An arginine on one of the target's helices stood out at this site, hydrogen bonded to the starting nanobody's CDR3 loop. The target was a response regulator receiver domain-containing protein from Algoriphagus. All structures and binding effects here were computed, and none was measured.

Target sequence: MKIKLLIIDDDKVSLLIAEKFLIVSGIKKIVQEILIFNKPIDALKLLFAAEDNDEMCQLWILLDINMPKISGWDFLNRVESVDLKKDVKVIMLTSSISEEDKNRAASYNSVYGYISKPLDMDKCNEIKQIILNSENGI

Starting nanobody: QVQLVESGGGLVQAGGSLRLSCAASGSVSNILLMGWYRQAPGKQRDFLAVIDDDGDPFYADSVKGRFTISRDNAKNTAYLQMNSLKVEDTAVYYCAAQLLDDPSAGYWGQGTQVTVSS

Structure prediction before any mutation:
């Protein structure tokens, strides 16, 4: 199974740092592609495209909450309200440490984890473990 | 509340061209996405193209290079220019839209028939 990892954050520096830490962590041993989006709308357009020849592709998204125009919550609501042809799984990657945000994220069926910024190697290993456990436990 | 009305469908010979229009009316504010889908009898609905409010498009691989989506935000209208049409393009073509402040299932038009004859 091919796994694509999308990173969505309106802060371009945060995107580059997250990508760098994830690559150094060896995440490419379990994901085939890392895509970064500084505008959530571009990721939504990708998700809504029907790519039947990619039916064996699993999408994992690292998703920030606080983004202008389309927040991480707005993104999650669209993901869960639209009949997507692809299976999409989300890990929140955000500066928010509030229990309210953690509880809200847990109420979404597509959310599999909640990781606070900044990333470090332990958090990258946690992300890899969430992905591996979900792919084995399906 | 938003209503979408497609126009420009019809009969065309293979190799020909058509331009579809989708006019949005009603409480049209902040239309985030406008897109085009099609459905042939007995088949599932296929995505064709979508365009955001900055005018940045995204296309299905099956139509890339032949179809061009555009939009006029002042008229709340999206267009689909279809070139080099094939018999396989015969379908009902649907316009869809999503608003910025309403992320649920979105809005759909009633569809317009495109028939490509050989």
């Amino acid at each position: 199974m091919k796994i694509k990892l999308l990173i969505i954050d309106d802060d371009k520096v945060s995107l580059l740092i997250a990508e760098k830490f994830l690559i150094v962590s060896g995440i490419k041993k379990i994901v085939q592609e890392i895509l970064i989006f500084n505008k959530p709308i571009d990721a939504l357009k990708l998700l809504f495209a029907a790519e039947d020849n990619d039916e064996m592709c699993q999408l994992w998204i690292l998703l920030d909450i606080n983004m202008p125009k389309i927040s991480g919550w707005d993104f999650l609501n669209r993901v869960e309200s639209v009949d997507l042809k692809k299976d999409v799984k989300v890990i929140m990657l955000t500066s928010s440490i509030s229990e309210e945000d953690k509880n809200r994220a847990a109420s979404y069926n597509s959310v599999y984890g909640y990781i606070s910024k900044p990333l470090d190697m332990d958090k990258c290993n946690e992300i890899k473990q969430i992905i591996l456990n979900s792919e084995n436990g399906i | 509340q938003v209503q979408l009305v497609e126009s420009g469908g019809g009969l065309v010979q293979a190799g020909g061209s058509l331009r579809l229009s989708c006019a949005a009316s009603g409480s049209v504010s902040n239309i985030l996405l406008m897109g085009w889908y099609r459905q042939a009898p007995g088949k599932q609905r296929d995505f064709l193209a979508v365009i955001d409010d900055d005018g940045d498009p995204f296309y299905a691989d099956s139509v890339k290079g032949r179809f061009t989506i555009s939009r006029d935000n002042a008229k709340n209208t999206a267009y689909l220019q279809m070139n080099s049409l094939k018999v396989e393009d015969t379908a009902v073509y649907y316009c869809a839209a999503q608003l910025l402040d309403d992320p649920s299932a979105g809005y759909w038009g009633q569809g317009t028939q495109v028939t490509v004859s050989s």

Numbering runs sequentially along each chain, not by an antibody scheme. Each mutant was built on the baseline, meaning the best design so far.

The first mutant changed binder Leu32 to Phe in CDR1 and Ser104 to Glu in CDR3. The leucine had rested on target Ile41 and Ile70, while the serine grazed Ser81. The predicted effect on affinity was detrimental. Phe32 met target Ile41, Leu44 and Arg78 but left Ile70. Glu104 gained a backbone hydrogen bond with Arg78, while binder Leu100 lost its own. The contacts around that arginine were reshuffled, but neither mutation could be blamed alone.

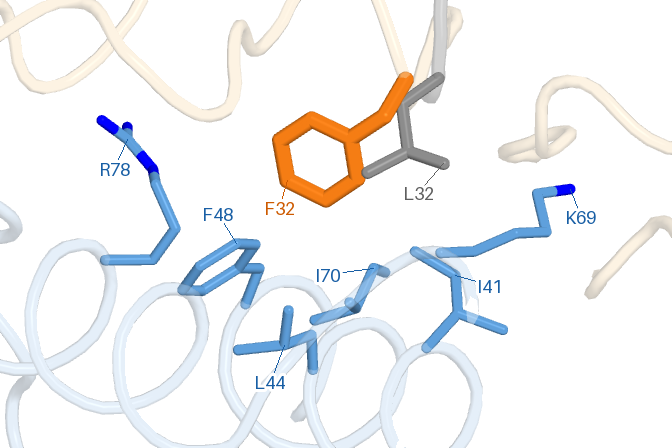
Leu32 to Phe near target Ile41, Leu44, Ile70 and Arg78, with the old side chain gray, the new one orange and target residues blue. Throughout, dashed lines are the polar contacts of just the one model drawn; some don't hold up in repeat predictions, and the text doesn't count them.

Next, binder Leu32 to Asp came with Pro103 to Met. The CDR3 proline had lain against target Asn77 and Arg78, with a backbone hydrogen bond to Ser81. Modelled engagement faded sharply, and no reliable binding pose emerged. A charge beside two isoleucines and the loss of a loop-stiffening proline were both plausible causes.

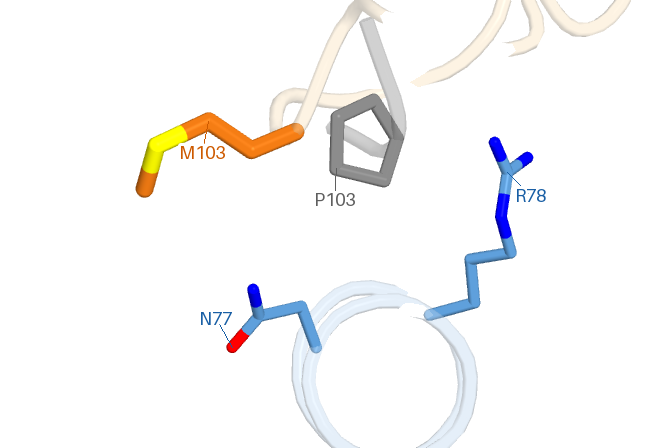
Pro103 to Met, overlaid on the baseline pose beside target Asn77 and Arg78.

Binder Leu32 to Gln, alone, put a polar amide by the target's two isoleucines. Predicted affinity fell relative to the baseline. Gln32 only brushed target Ile41, Ile70 and Arg78, and binder Asp53 lost its salt bridge to target Lys69. The patch seemed to prefer a hydrocarbon.

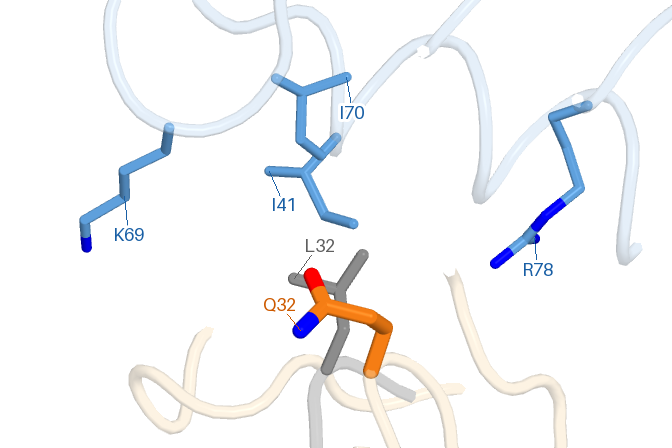
Leu32 to Gln among target Ile41, Lys69, Ile70 and Arg78.

Binder Leu32 to Tyr was paired with Asp52 to Tyr. In CDR2, Asp52 had touched target Ile41 and formed a salt bridge with Lys45, despite the like charge of nearby Asp42. The computed binding verdict was much worse. The nanobody could not be placed with confidence, perhaps because the rings crowded Ile41 while the salt bridge was removed.

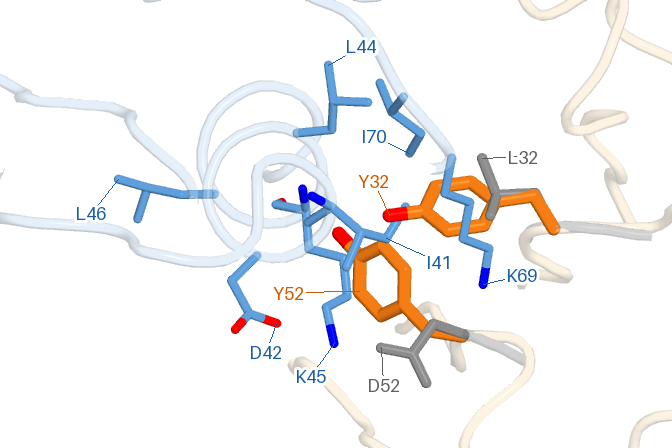
Leu32 to Tyr and Asp52 to Tyr, overlaid on the baseline pose near target Ile41, Asp42, Lys45 and Ile70.

Binder Leu32 to Arg brought a long, positive side chain to the isoleucine pair. The expected effect on affinity was harmful. Arg32 kept target Ile70 but lost Ile41. The bridge to target Lys69 also went, as did the backbone hydrogen bonds of binder Leu99 and Leu100 with Arg78. Repulsion from those two basic target residues may have contributed.

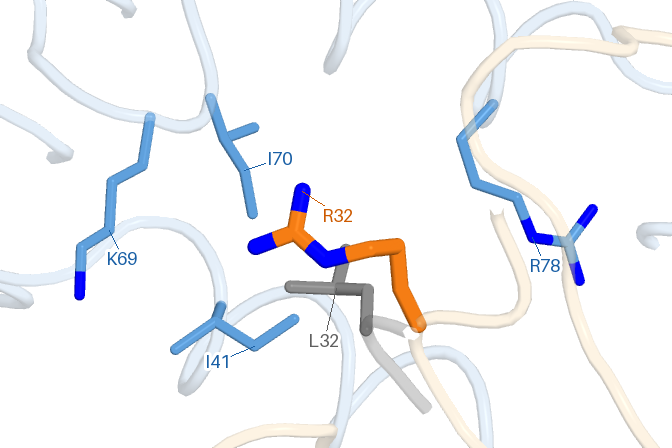
Leu32 to Arg beside target Ile41, Lys69, Ile70 and Arg78.

Binder Leu32 to Asp then appeared by itself at the same hydrophobic contact. Predicted engagement dropped steeply, leaving no dependable pose. This mutation was therefore enough for a large loss without Met103, probably because a short carboxylate is costly to strip of water and covers isoleucines poorly.

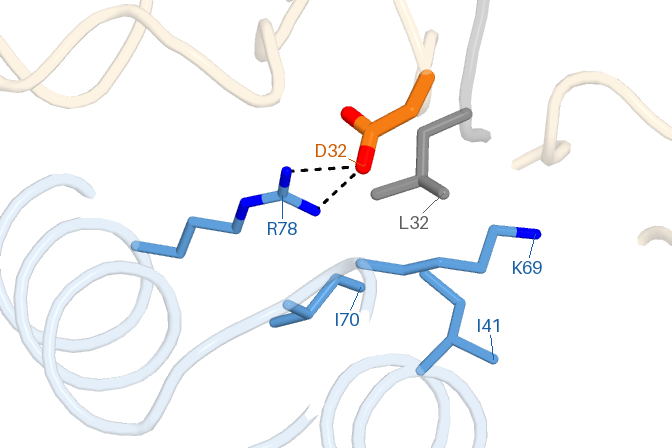
Leu32 to Asp with target Ile41, Lys69, Ile70 and Arg78.

Another mutant combined binder Leu32 to Glu with Asp56 to Trp. The CDR2 aspartate had made a salt bridge to target Lys39 and a backbone hydrogen bond with Lys45. Computed affinity fell far below the baseline, and the pose was uncertain. An acid at position 32 was again suspect, though the tryptophan's share was unknown.

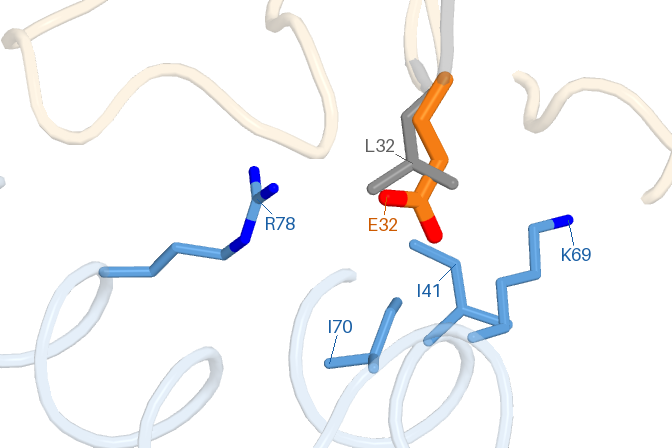
Leu32 to Glu, overlaid on the baseline pose near target Ile41, Lys69, Ile70 and Arg78.

In the binder's CDR3, Gln98 to Glu came with Gly106 to Thr. The glutamine had leaned on target Phe48 and hydrogen bonded to Arg78, while the glycine had no lasting contact. The predicted verdict was roughly steady, and the baseline stayed. Glu98 kept Phe48 and formed a salt bridge with Arg78, but Thr106 found no partner. Binder Asp56 lost its bridge to target Lys39, possibly offsetting the gain.

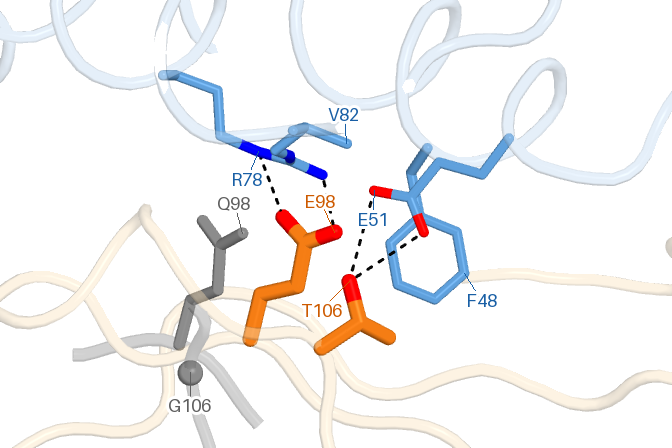
Gln98 to Glu and Gly106 to Thr near target Phe48, Glu51, Arg78 and Val82.

Binder Phe58 to Leu replaced a CDR2 ring that had covered target Lys45 and Ala49. The modelled effect on affinity was beneficial, and this became the baseline. Leu58 retained only Lys45, so the contacts did not explain the gain.

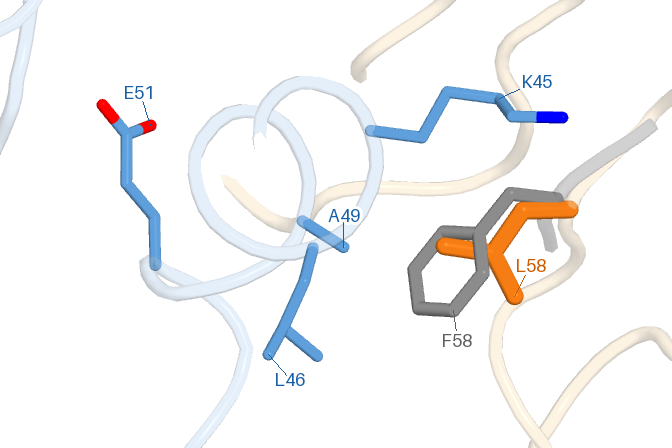
Phe58 to Leu beside target Lys45, Leu46, Ala49 and Glu51.

With Leu58 in place, binder Gly35 went to Leu and Gly106 to Gln. Gly35, in CDR1, had scarcely reached target Phe48, and Gly106 had no regular partner. Predicted engagement intensified, and both mutations were carried forward. Leu35 settled against Phe48 and Gln106 against target Val82. Binder Pro103 gained contact with target Asp74 and a backbone-to-backbone hydrogen bond with Arg78, although binder Tyr37 lost its bond to the Phe48 backbone. Filling the space beside the glycines likely helped, but neither mutation was tested alone.

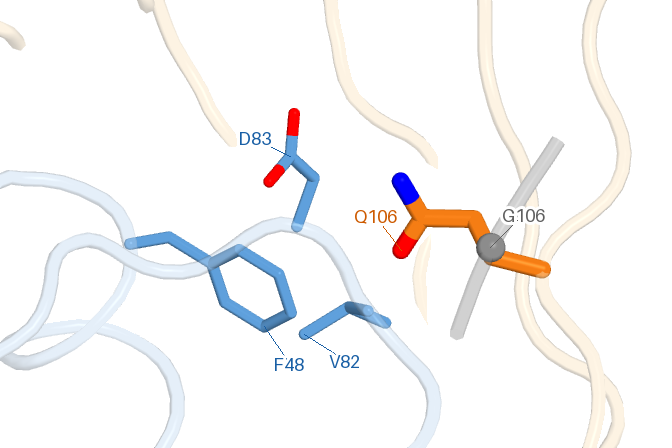
Gly106 to Gln near target Phe48, Val82 and Asp83.

Binder Ala105 to Pro altered a CDR3 residue that had skimmed target Ser81. Against the new baseline, predicted affinity fell. Pro105 touched Ser81 just as lightly, while binder Pro103 lost its newly gained contacts with target Asp74 and the Arg78 backbone. Proline's restricted backbone may have bent the loop unfavorably.

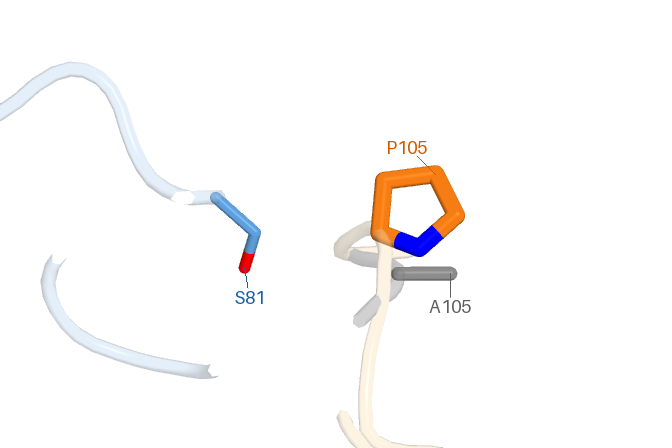
Ala105 to Pro beside target Ser81.

Binder Gln98 to Glu returned, now with Ser104 to Asn. In this baseline the glutamine hydrogen bonded to target Arg78, and the serine lightly met Asn77 and Ser81. Computed binding improved, and both mutations joined the baseline. Glu98 lay against target Phe48 and paired its charge with Arg78, Asn104 rested on Asn77, and binder Leu33 picked up target Lys45. The salt bridge was an attractive explanation, but Glu98 had brought no net gain alongside Thr106, so Asn104 or the changed background could have mattered as much.

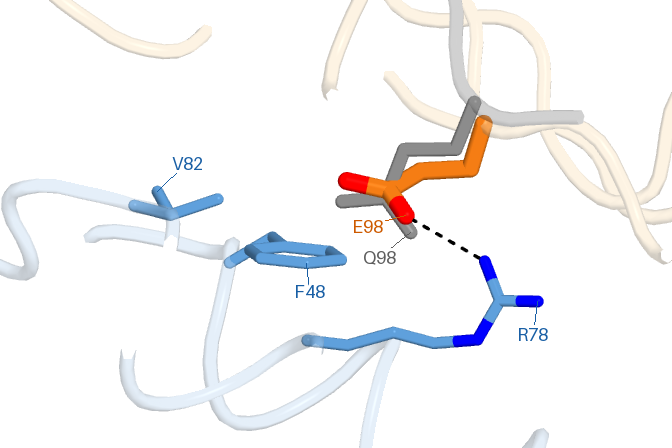
Gln98 to Glu with target Phe48, Arg78 and Val82.

Binder Ala105 to Pro was repeated on this baseline, where the alanine still only grazed target Ser81. The predicted effect was detrimental. Pro105 sat more firmly on Ser81, but binder Leu100 lost its contacts with target Lys69 and Arg78. Target Asp74 traded binder Pro103 for Leu100 and ended up near the like charge of binder Asp101. Once more, the proline seemed to disturb the rest of the loop.

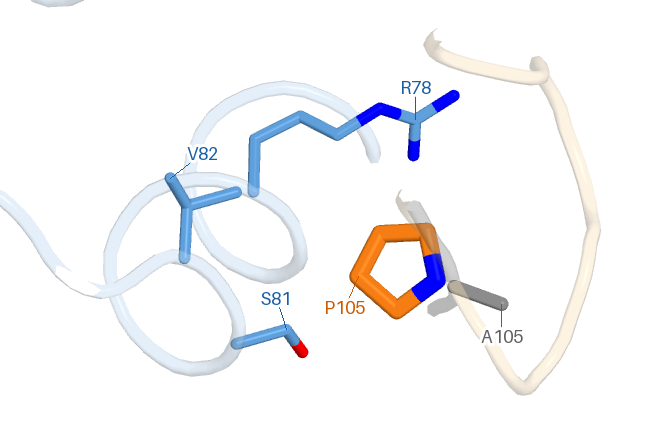
Ala105 to Pro near target Arg78, Ser81 and Val82.

Binder Asp52 to Phe and Leu58 to Ser changed two residues that had pressed against target Lys45, the aspartate also pairing with its charge. Expected engagement faded greatly, with no trustworthy pose. The lysine presumably lost both its counter-charge and some hydrophobic cover, though the two effects could not be separated.

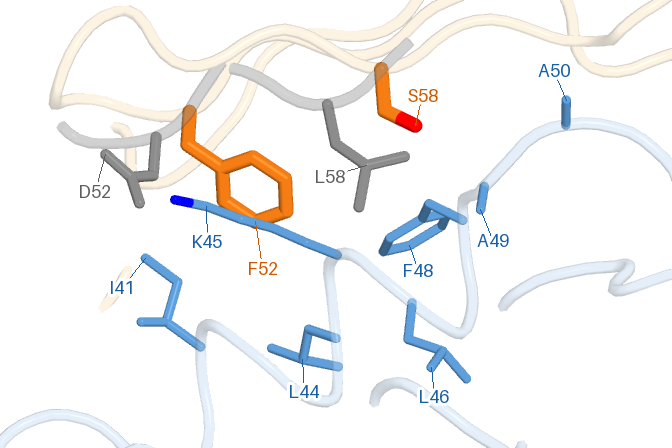
Asp52 to Phe and Leu58 to Ser, overlaid on the baseline pose near target Ile41, Lys45, Phe48 and Ala49.

Binder Ser29 to Thr added a methyl group at a CDR1 position with no persistent target contact. Predicted affinity stayed about level, and the baseline was kept. Thr29 found no partner either, which probably explained the result, although binder Leu100 slipped off target Lys69.

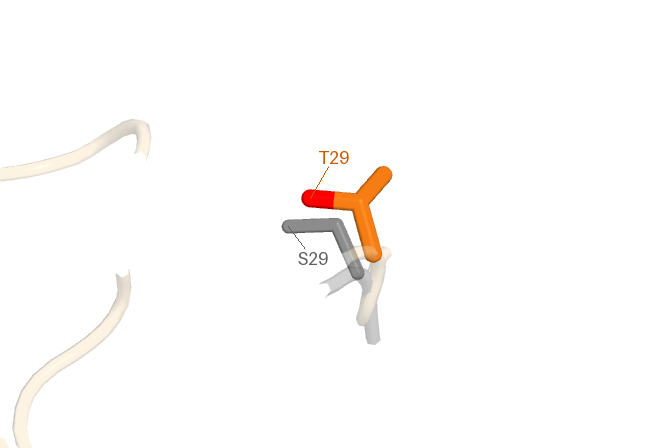
Ser29 to Thr, with no target residue near enough to draw.

The best design carried Gly35 to Leu, Phe58 to Leu, Gln98 to Glu, Ser104 to Asn and Gly106 to Gln. It was predicted to bind far better than the start, with a confidently modelled interface.

Final sequence: QVQLVESGGGLVQAGGSLRLSCAASGSVSNILLMLWYRQAPGKQRDFLAVIDDDGDPLYADSVKGRFTISRDNAKNTAYLQMNSLKVEDTAVYYCAAELLDDPNAQYWGQGTQVTVSS

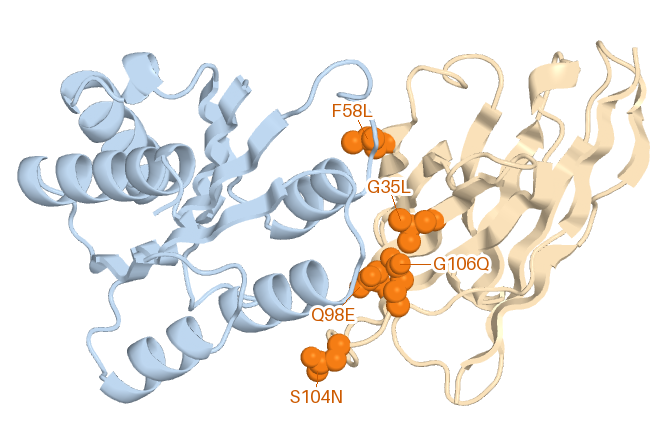
The final complex, with the target pale blue, the binder pale orange and the mutated side chains as orange spheres.

Overall, the predictions favored a hydrophobic center with matched charges around it. In the center, binder Leu32 covered target Ile41 and Ile70, while binder Leu33, Leu35 and Phe47 gathered around target Phe48. Around them, binder Asp46, Asp52, Asp53 and Glu98 paired with target Lys85, Lys45, Lys69 and Arg78, respectively, and leucine outperformed phenylalanine at binder position 58. CDR3 held target Arg78 through backbone hydrogen bonds from Leu99, Leu100 and Pro103, with the amide side chains of Asn104 and Gln106 against target Asn77 and Val82. The gains at binder positions 35 and 106, and at 98 and 104, were shown only as pairs.

The predictions argued against polar or charged residues at binder position 32, especially aspartate, and against proline at 105. Aromatics at 32, 52 or 56, serine at 58 and methionine at 103 also fared poorly, though only double mutants spoke to those.